Scientist: The target is a DUF1062 domain-containing protein, with this sequence: MAEFGCAKCYGEDERAVWGRQREGFEHEAEVVDGSRFAVNLRRCLGCSQRFVWIFTEVVDWMGGDDAQYVTIMPVTAEEATGLRSGTLRPHALGALGRDRRHLNHDWPTGGPARLHWRSGRFLVAGAR

The starting minibinder is: MSLREIIEAFLQMDLEEEIREYLEDLLEELDNGFDEDDIKQQLKKVIGANPPIKRFMMKIMAQQ

Predicted complex (target, then binder):
Amino acid sequence: MAEFGCAKCYGEDERAVWGRQREGFEHEAEVVDGSRFAVNLRRCLGCSQRFVWIFTEVVDWMGGDDAQYVTIMPVTAEEATGLRSGTLRPHALGALGRDRRHLNHDWPTGGPARLHWRSGRFLVAGAR
Amino acid sequence: MSLREIIEAFLQMDLEEEIREYLEDLLEELDNGFDEDDIKQQLKKVIGANPPIKRFMMKIMAQQ
């Protein structure tokens, strides 16, 4: 198992981890501050693990309300420093998902929200 | 079209490197027998979130 986080911020229970996001973390930085795309650094108050919070809102091409996606992934201190300084670009974050699971809150247009862990490369859409 | 055919059609586009690498990783997951429904969900996210890919998918759909 990867050595990230604690049971409260990185445990297998997706709902518990998601619920902790509102009051269990300290906001450290706004790496990207856009209306439909945001990337934030946060730190778990319990264990000091840093996470990136990636928010994307997109227009569904089939029509209907906009879809919303959140990805929460742990990052090392070096990676967090790189995000703050600009030496690690947000679009490069997706490749890190190959080696560490990330929590995804997917709320597609017309469908129910889905909350799940995933491992694998993901694409940071709004960084373009 | 099958999931593989859709991804391969996207790879024929003039894609930015990160997008191409992502799609190639999805093909590798298919080749390794990963859950096809999960890969479909990931592709839906990419289509929805990337205007050039979304426009290409809409063009393909209009031709069918």
């Amino acid at each position: 198992m990867a050595e990230f986080g604690c049971a409260k911020c990185y445990g297998e229970d997706e709902r518990a981890v998601w619920g902790r996001q509102r009051e269990g973390f300290e906001h450290e930085a706004e790496v990207v501050d856009g209306s439909r795309f945001a990337v934030n650094l946060r730190r778990c108050l319990g264990c000091s693990q840093r996470f990136v919070w990636i928010f994307t809102e997109v227009v569904d091409w089939m029509g209907g309300d906009d879809a919303q996606y959140v990805t929460i992934m742990p990052v090392t201190a070096e990676e967090a420093t790189g995000l703050r300084s600009g030496t690690l670009r947000p679009h490069a974050l997706g490749a890190l998902g190959r080696d560490r699971r990330h929590l995804n809150h997917d709320w597609p247009t017309g469908g129910p929200a889905r909350l799940h862990w995933r491992s694998g490369r993901f694409l940071v859409a709004g960084a373009r | 079209m099958s999931l593989r055919e859709i991804i391969e059609a996207f790879l024929q586009m003039d894609l930015e490197e990160e997008i191409r690498e992502y799609l190639e990783d999805l093909l590798e997951e298919l080749d390794n027998g990963f859950d096809e429904d999960d890969i479909k969900q990931q592709l839906k996210k990419v289509i929805g979130a990337n205007p050039p890919i979304k426009r290409f998918m809409m063009k393909i759909m209009a031709q069918q």

All structures and binding outcomes here are computed predictions, not measurements.

What happens with E18Y, D37E, A49V and F56T in the binder?

Colleague: E18 touches target H91 and forms a salt bridge with R128, A49 grazes target T56, V58 and A125, and the others lack steady contacts. The variant is predicted to strengthen binding and becomes the baseline. Y18 meets target H91, L123 and the A127 backbone, while V49 rests against V58, Y69 and A125. Added packing probably helps, though no substitution is isolated.

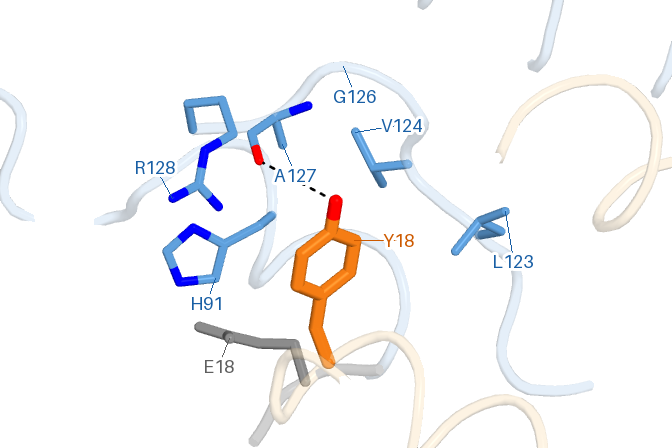
E18Y, with the old side chain gray, the new one orange, and target residues including H91, L123 and R128 blue. Only one of the repeated predictions is pictured each time, with dashes for its possible hydrogen bonds; the text counts only contacts that most of the models share.

Scientist: What about L26D?

Colleague: L26 only brushes target R118. Binding is predicted to weaken greatly, leaving no reliable pose. The leucine may support the binder's core, where a charge would be costly.

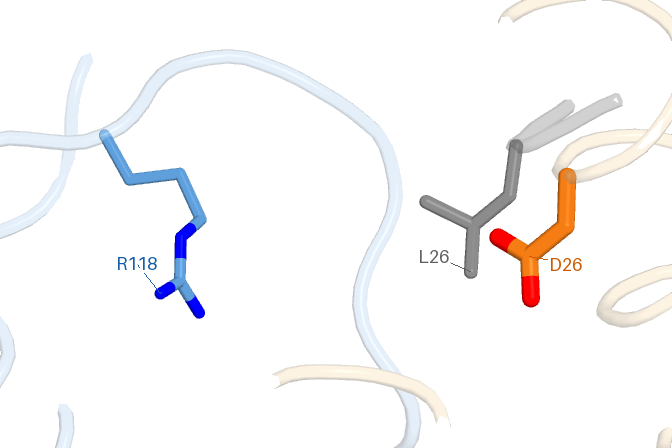
L26D beside target R118.

Scientist: And V46L?

Colleague: V46 sits against target L123. This variant is more likely to bind, by the model, and is carried forward. L46 keeps that partner, although binder K45 loses its salt bridge to target D106. The longer side chain plausibly fills the hydrophobic contact better.

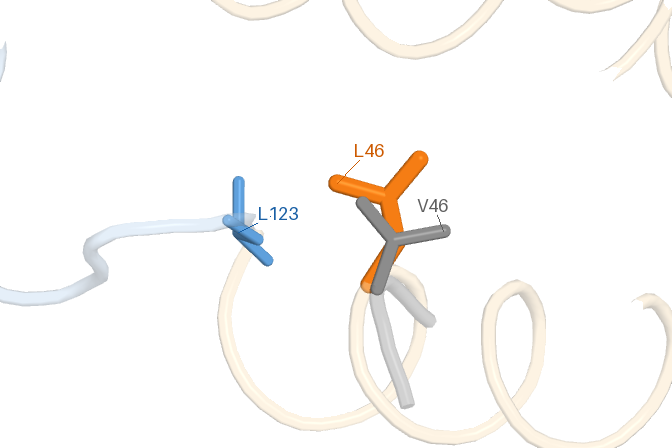
V46L beside target L123.

Scientist: What does Q42E do?

Colleague: Q42 lies against target R118. Predicted binding is about the same, so the baseline stays. E42 still touches R118, but binder D38 loses its salt bridge there, perhaps offsetting any benefit of the new charge.

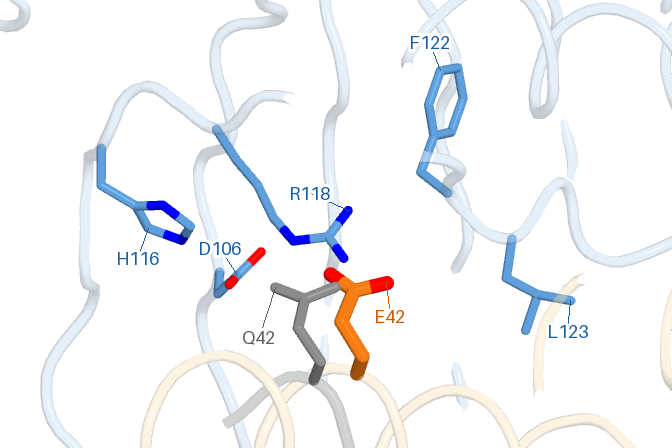
Q42E with target D106, H116, R118, F122 and L123.

Scientist: And Q42E together with L3M?

Colleague: L3 has no steady target contact, and Q42 meets target R118. Predicted binding is again essentially unchanged, and neither is kept. E42 now forms a salt bridge with R118 as binder D38 loses its own, suggesting a simple exchange of partners.

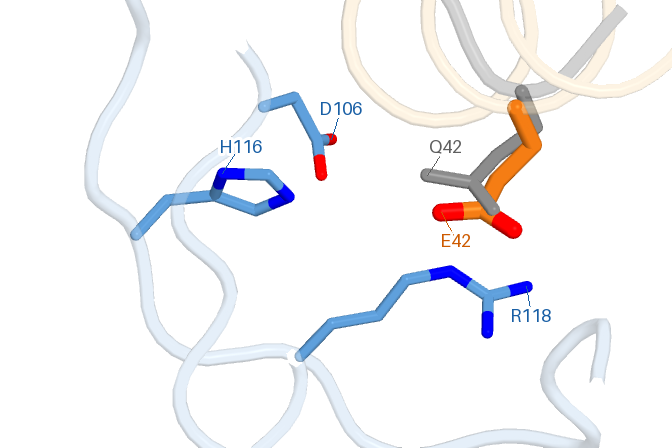
Q42E with target D106, H116 and R118.

Scientist: How about Q42E with M58K?

Colleague: Unlike Q42, M58 has no regular target partner. The pair is about as likely to bind, by the model, and is set aside. E42 again replaces binder D38 at target R118, and binder K45 regains target D106 without evident benefit.

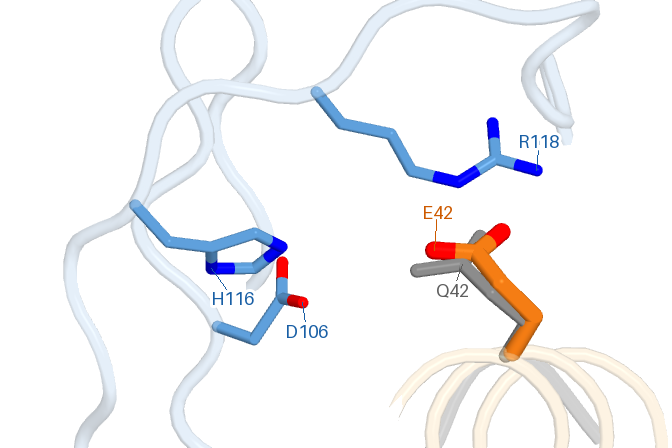
Q42E near target D106, H116 and R118.

Scientist: What follows from E16D, E21D and L46V?

Colleague: E16 and E21 form salt bridges with target R128 and R121 respectively, and L46 touches target L123. The variant is predicted to weaken binding. D16 keeps its bridge, D21 scarcely reaches R121, and V46 still meets L123. Undoing the earlier leucine gain probably contributes, and the shorter D21 may too.

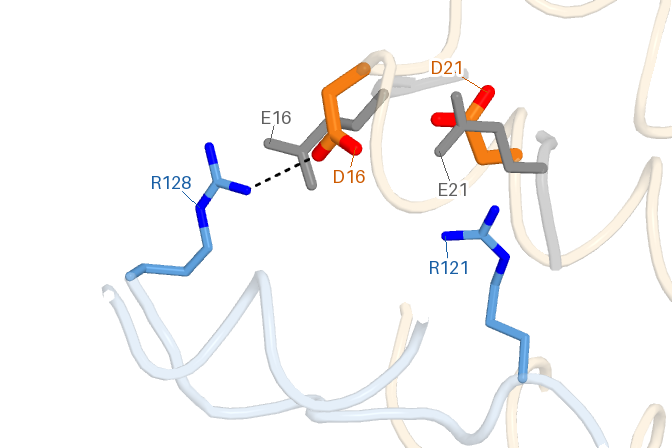
E16D and E21D with target R121 and R128.

Scientist: And E16D, Y22F and Q42E?

Colleague: E16 pairs with target R128, Y22 lies along target R121, F122 and L123, and Q42 touches target R118. This combination is predicted to strengthen binding and becomes the baseline. F22 keeps the same partners, D16 only grazes R128, and E42 adds F122 and a hydrogen bond to the L123 backbone. Binder Y18 also bonds to the target V124 backbone, and binder E28 pairs with target R98. Removing the hydroxyl may let the helices settle differently, but the substitutions cannot be separated.

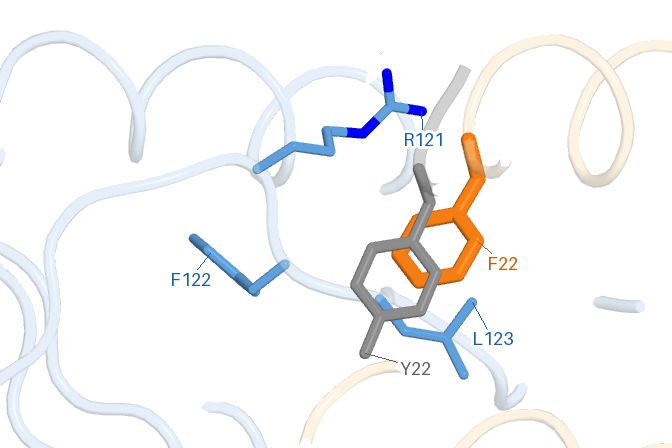
Y22F with target R121, F122 and L123.

Scientist: What about N32E, F34K and I53V?

Colleague: N32 skims target R98, F34 covers target S119 and G120, and I53 has no steady contact. The variant is far less likely to bind, by the model. K34 hardly reaches S119, E32 and V53 have no stable partners, and binder E28 and E29 lose their bridges to R98. Losing both aromatic packing and charge pairing could explain it.

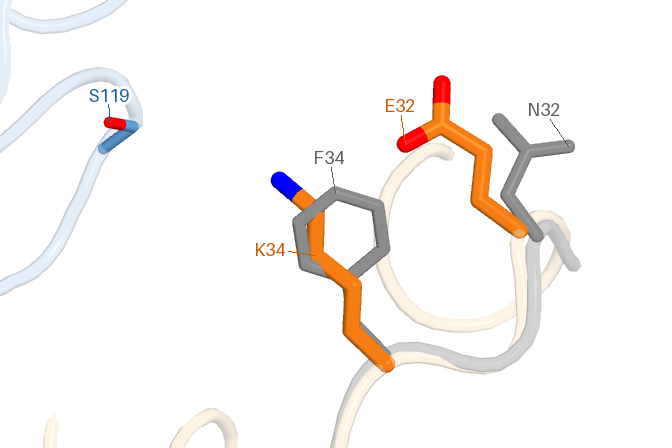
F34K and N32E near target S119, with the old binder laid onto the new pose.

Scientist: How do D16Q, E29K, I39D and L46Y fare?

Colleague: D16 and I39 lightly touch target R128 and R118 respectively, E29 bridges target R98 and R118, and L46 meets target L123. Binding is predicted to weaken sharply, and no dependable pose emerges. Lysine facing arginines, a possibly buried aspartate and a bulky tyrosine are all plausible causes.

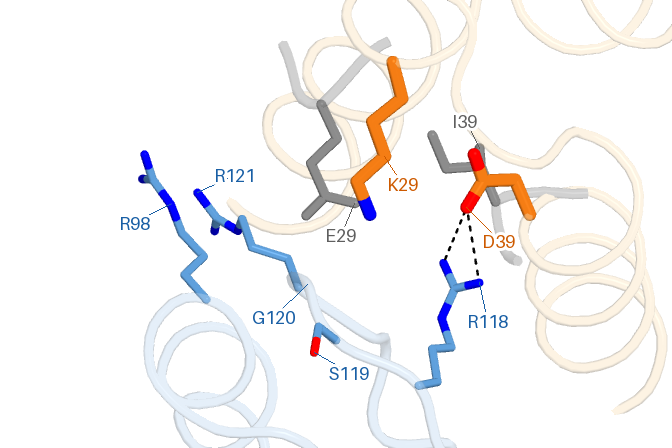
E29K and I39D with target residues including R98, R118 and R121.

Scientist: And F22G?

Colleague: F22 rests on target R121, F122 and L123. Glycine makes the design much less likely to bind, by the model, which cannot place it with confidence. The ring probably anchors the interface, and glycine may also destabilize its helix.

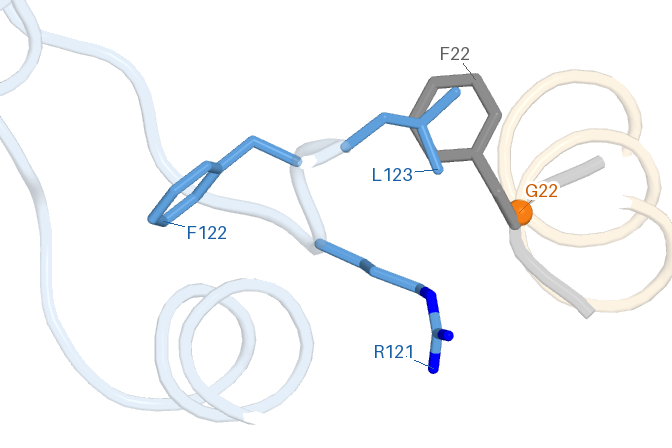
F22G with target R121, F122 and L123.

Scientist: What does K44A change?

Colleague: K44 has no consistent target contact. Predicted binding holds level, so the baseline stands. A44 merely brushes target Y69, suggesting a peripheral position.

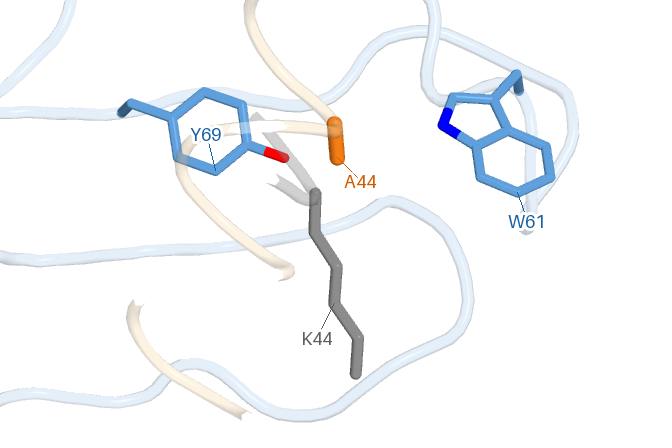
K44A with target W61 and Y69.

Scientist: What about Y18E, F34D, Q41E and R55K?

Colleague: Y18 contacts target H91 and V124, F34 covers target S119 and G120, Q41 grazes target R114, and R55 has no steady partner. The variant is predicted to weaken binding greatly. E18 keeps H91 and pairs with target R128 but loses V124, while D34 and K55 lack stable contacts. E41 hydrogen-bonds to target Y69 but sits close to the like-charged D106, and the bridges to target R98 disappear. Lost packing and repulsion may both contribute.

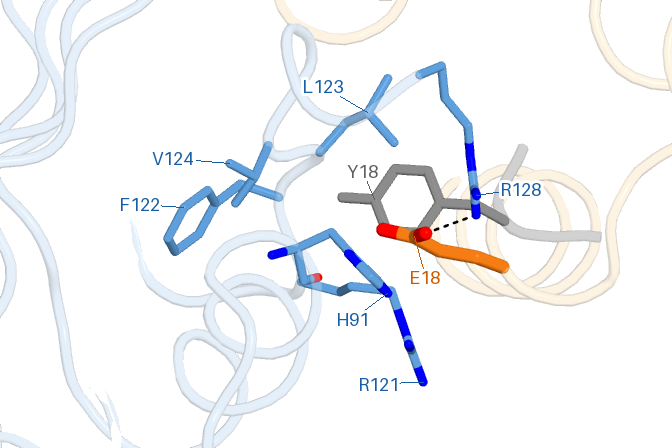
Y18E with target residues including H91, V124 and R128.

Scientist: And L3M with M58K?

Colleague: Neither original residue steadily touches the target. Together they are predicted to strengthen binding, and both join the baseline. K58 lies against target W61, while binder E37 reaches target R114 and binder D38 hydrogen-bonds to target H116. These contacts may explain the gain, but neither substitution helps in its earlier pairing with Q42E, so context seems to matter.

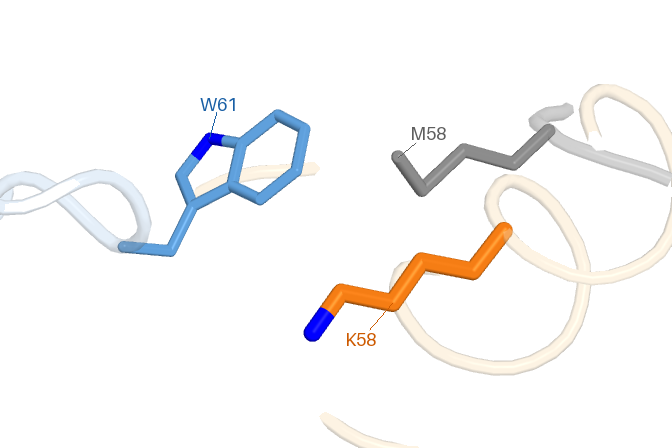
M58K beside target W61.

Scientist: How does Q41M do?

Colleague: Q41 now touches target D106. The variant is about equally likely to bind, by the model, and is not kept. M41 retains that contact, and gains and losses elsewhere may cancel.

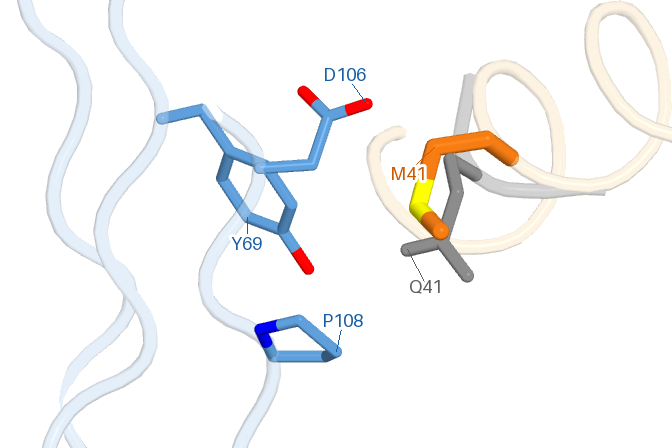
Q41M with target Y69, D106 and P108.

Scientist: And D16I?

Colleague: D16 has only a glancing contact with target R128. The substitution is predicted to weaken binding. I16 has no steady partner, and the binder loses contacts with target R114 and H116. Aspartate may suit this loop better, but the local contacts explain little.

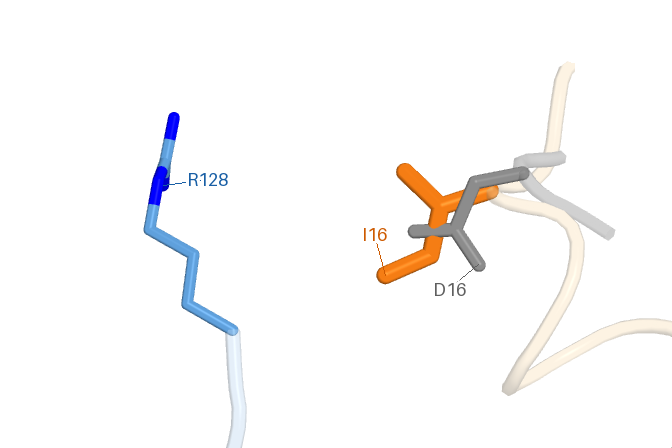
D16I beside target R128.

Scientist: What about E37Q?

Colleague: E37 leans on target R114. This variant is less likely to bind, by the model. Q37 loses that contact, and binder D38 lets go of target H116. The negative charge may help draw this helix toward the arginine.

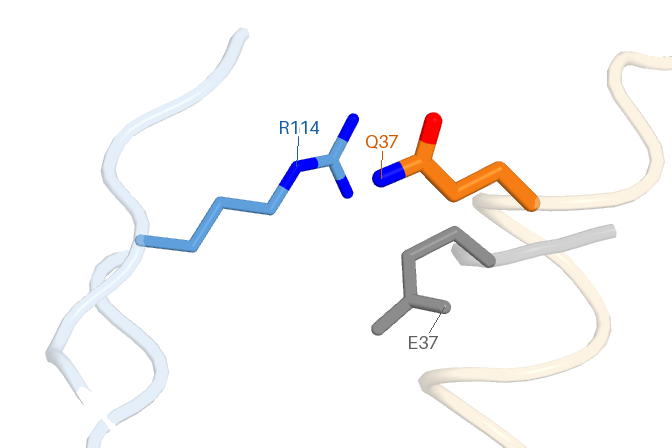
E37Q beside target R114.

Scientist: And Q41V?

Colleague: Q41 rests against target D106. Valine is predicted to strengthen binding and enters the baseline. V41 touches target Y69 as well as D106, and binder E42 takes over from E29 in bridging target R118. Since methionine brings no gain, a compact branched shape probably matters more than hydrophobicity alone.

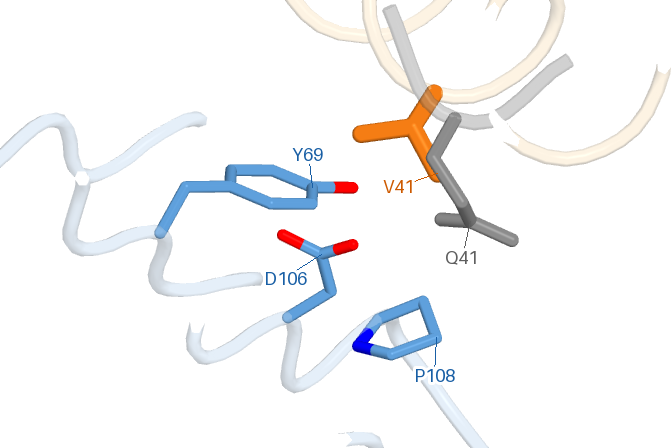
Q41V with target Y69, D106 and P108.

Scientist: Which design is best overall?

Colleague: That Q41V variant, which is far more likely to bind than the start, by the model: MSMREIIEAFLQMDLDEYIREFLEDLLEELDNGFDEEDIKVELKKLIGVNPPIKRTMKKIMAQQ

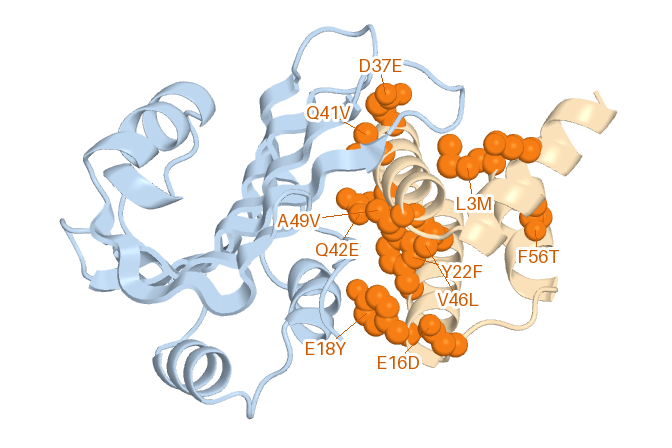
The final complex, with the target pale blue, the binder pale orange and side chains that differ from the start as orange spheres.

Scientist: What does this target want from a binder?

Colleague: The predictions favor hydrophobic packing along target R121 to A125, with an aromatic ring at binder position 22 and leucine at 46. Binder Y18 and V49 flank these, though their benefit appears only in combination. Valine suits binder position 41 beside target Y69, while binder I47, M57 and M61 cover target W61.

Around that patch, they favor acidic binder residues, with D25, E28, D38 and E42 pairing with the target's arginines, and acids retained at 16 and 37. Binder Y18, E29 and E42 also hydrogen-bond to the target backbone.

They disfavor glycine at binder position 22, aspartate at 26, isoleucine at 16 and glutamine at 37. Combined substitutions also warn, less certainly, against a charge at 34, lysine at 29 and an acid beside target D106.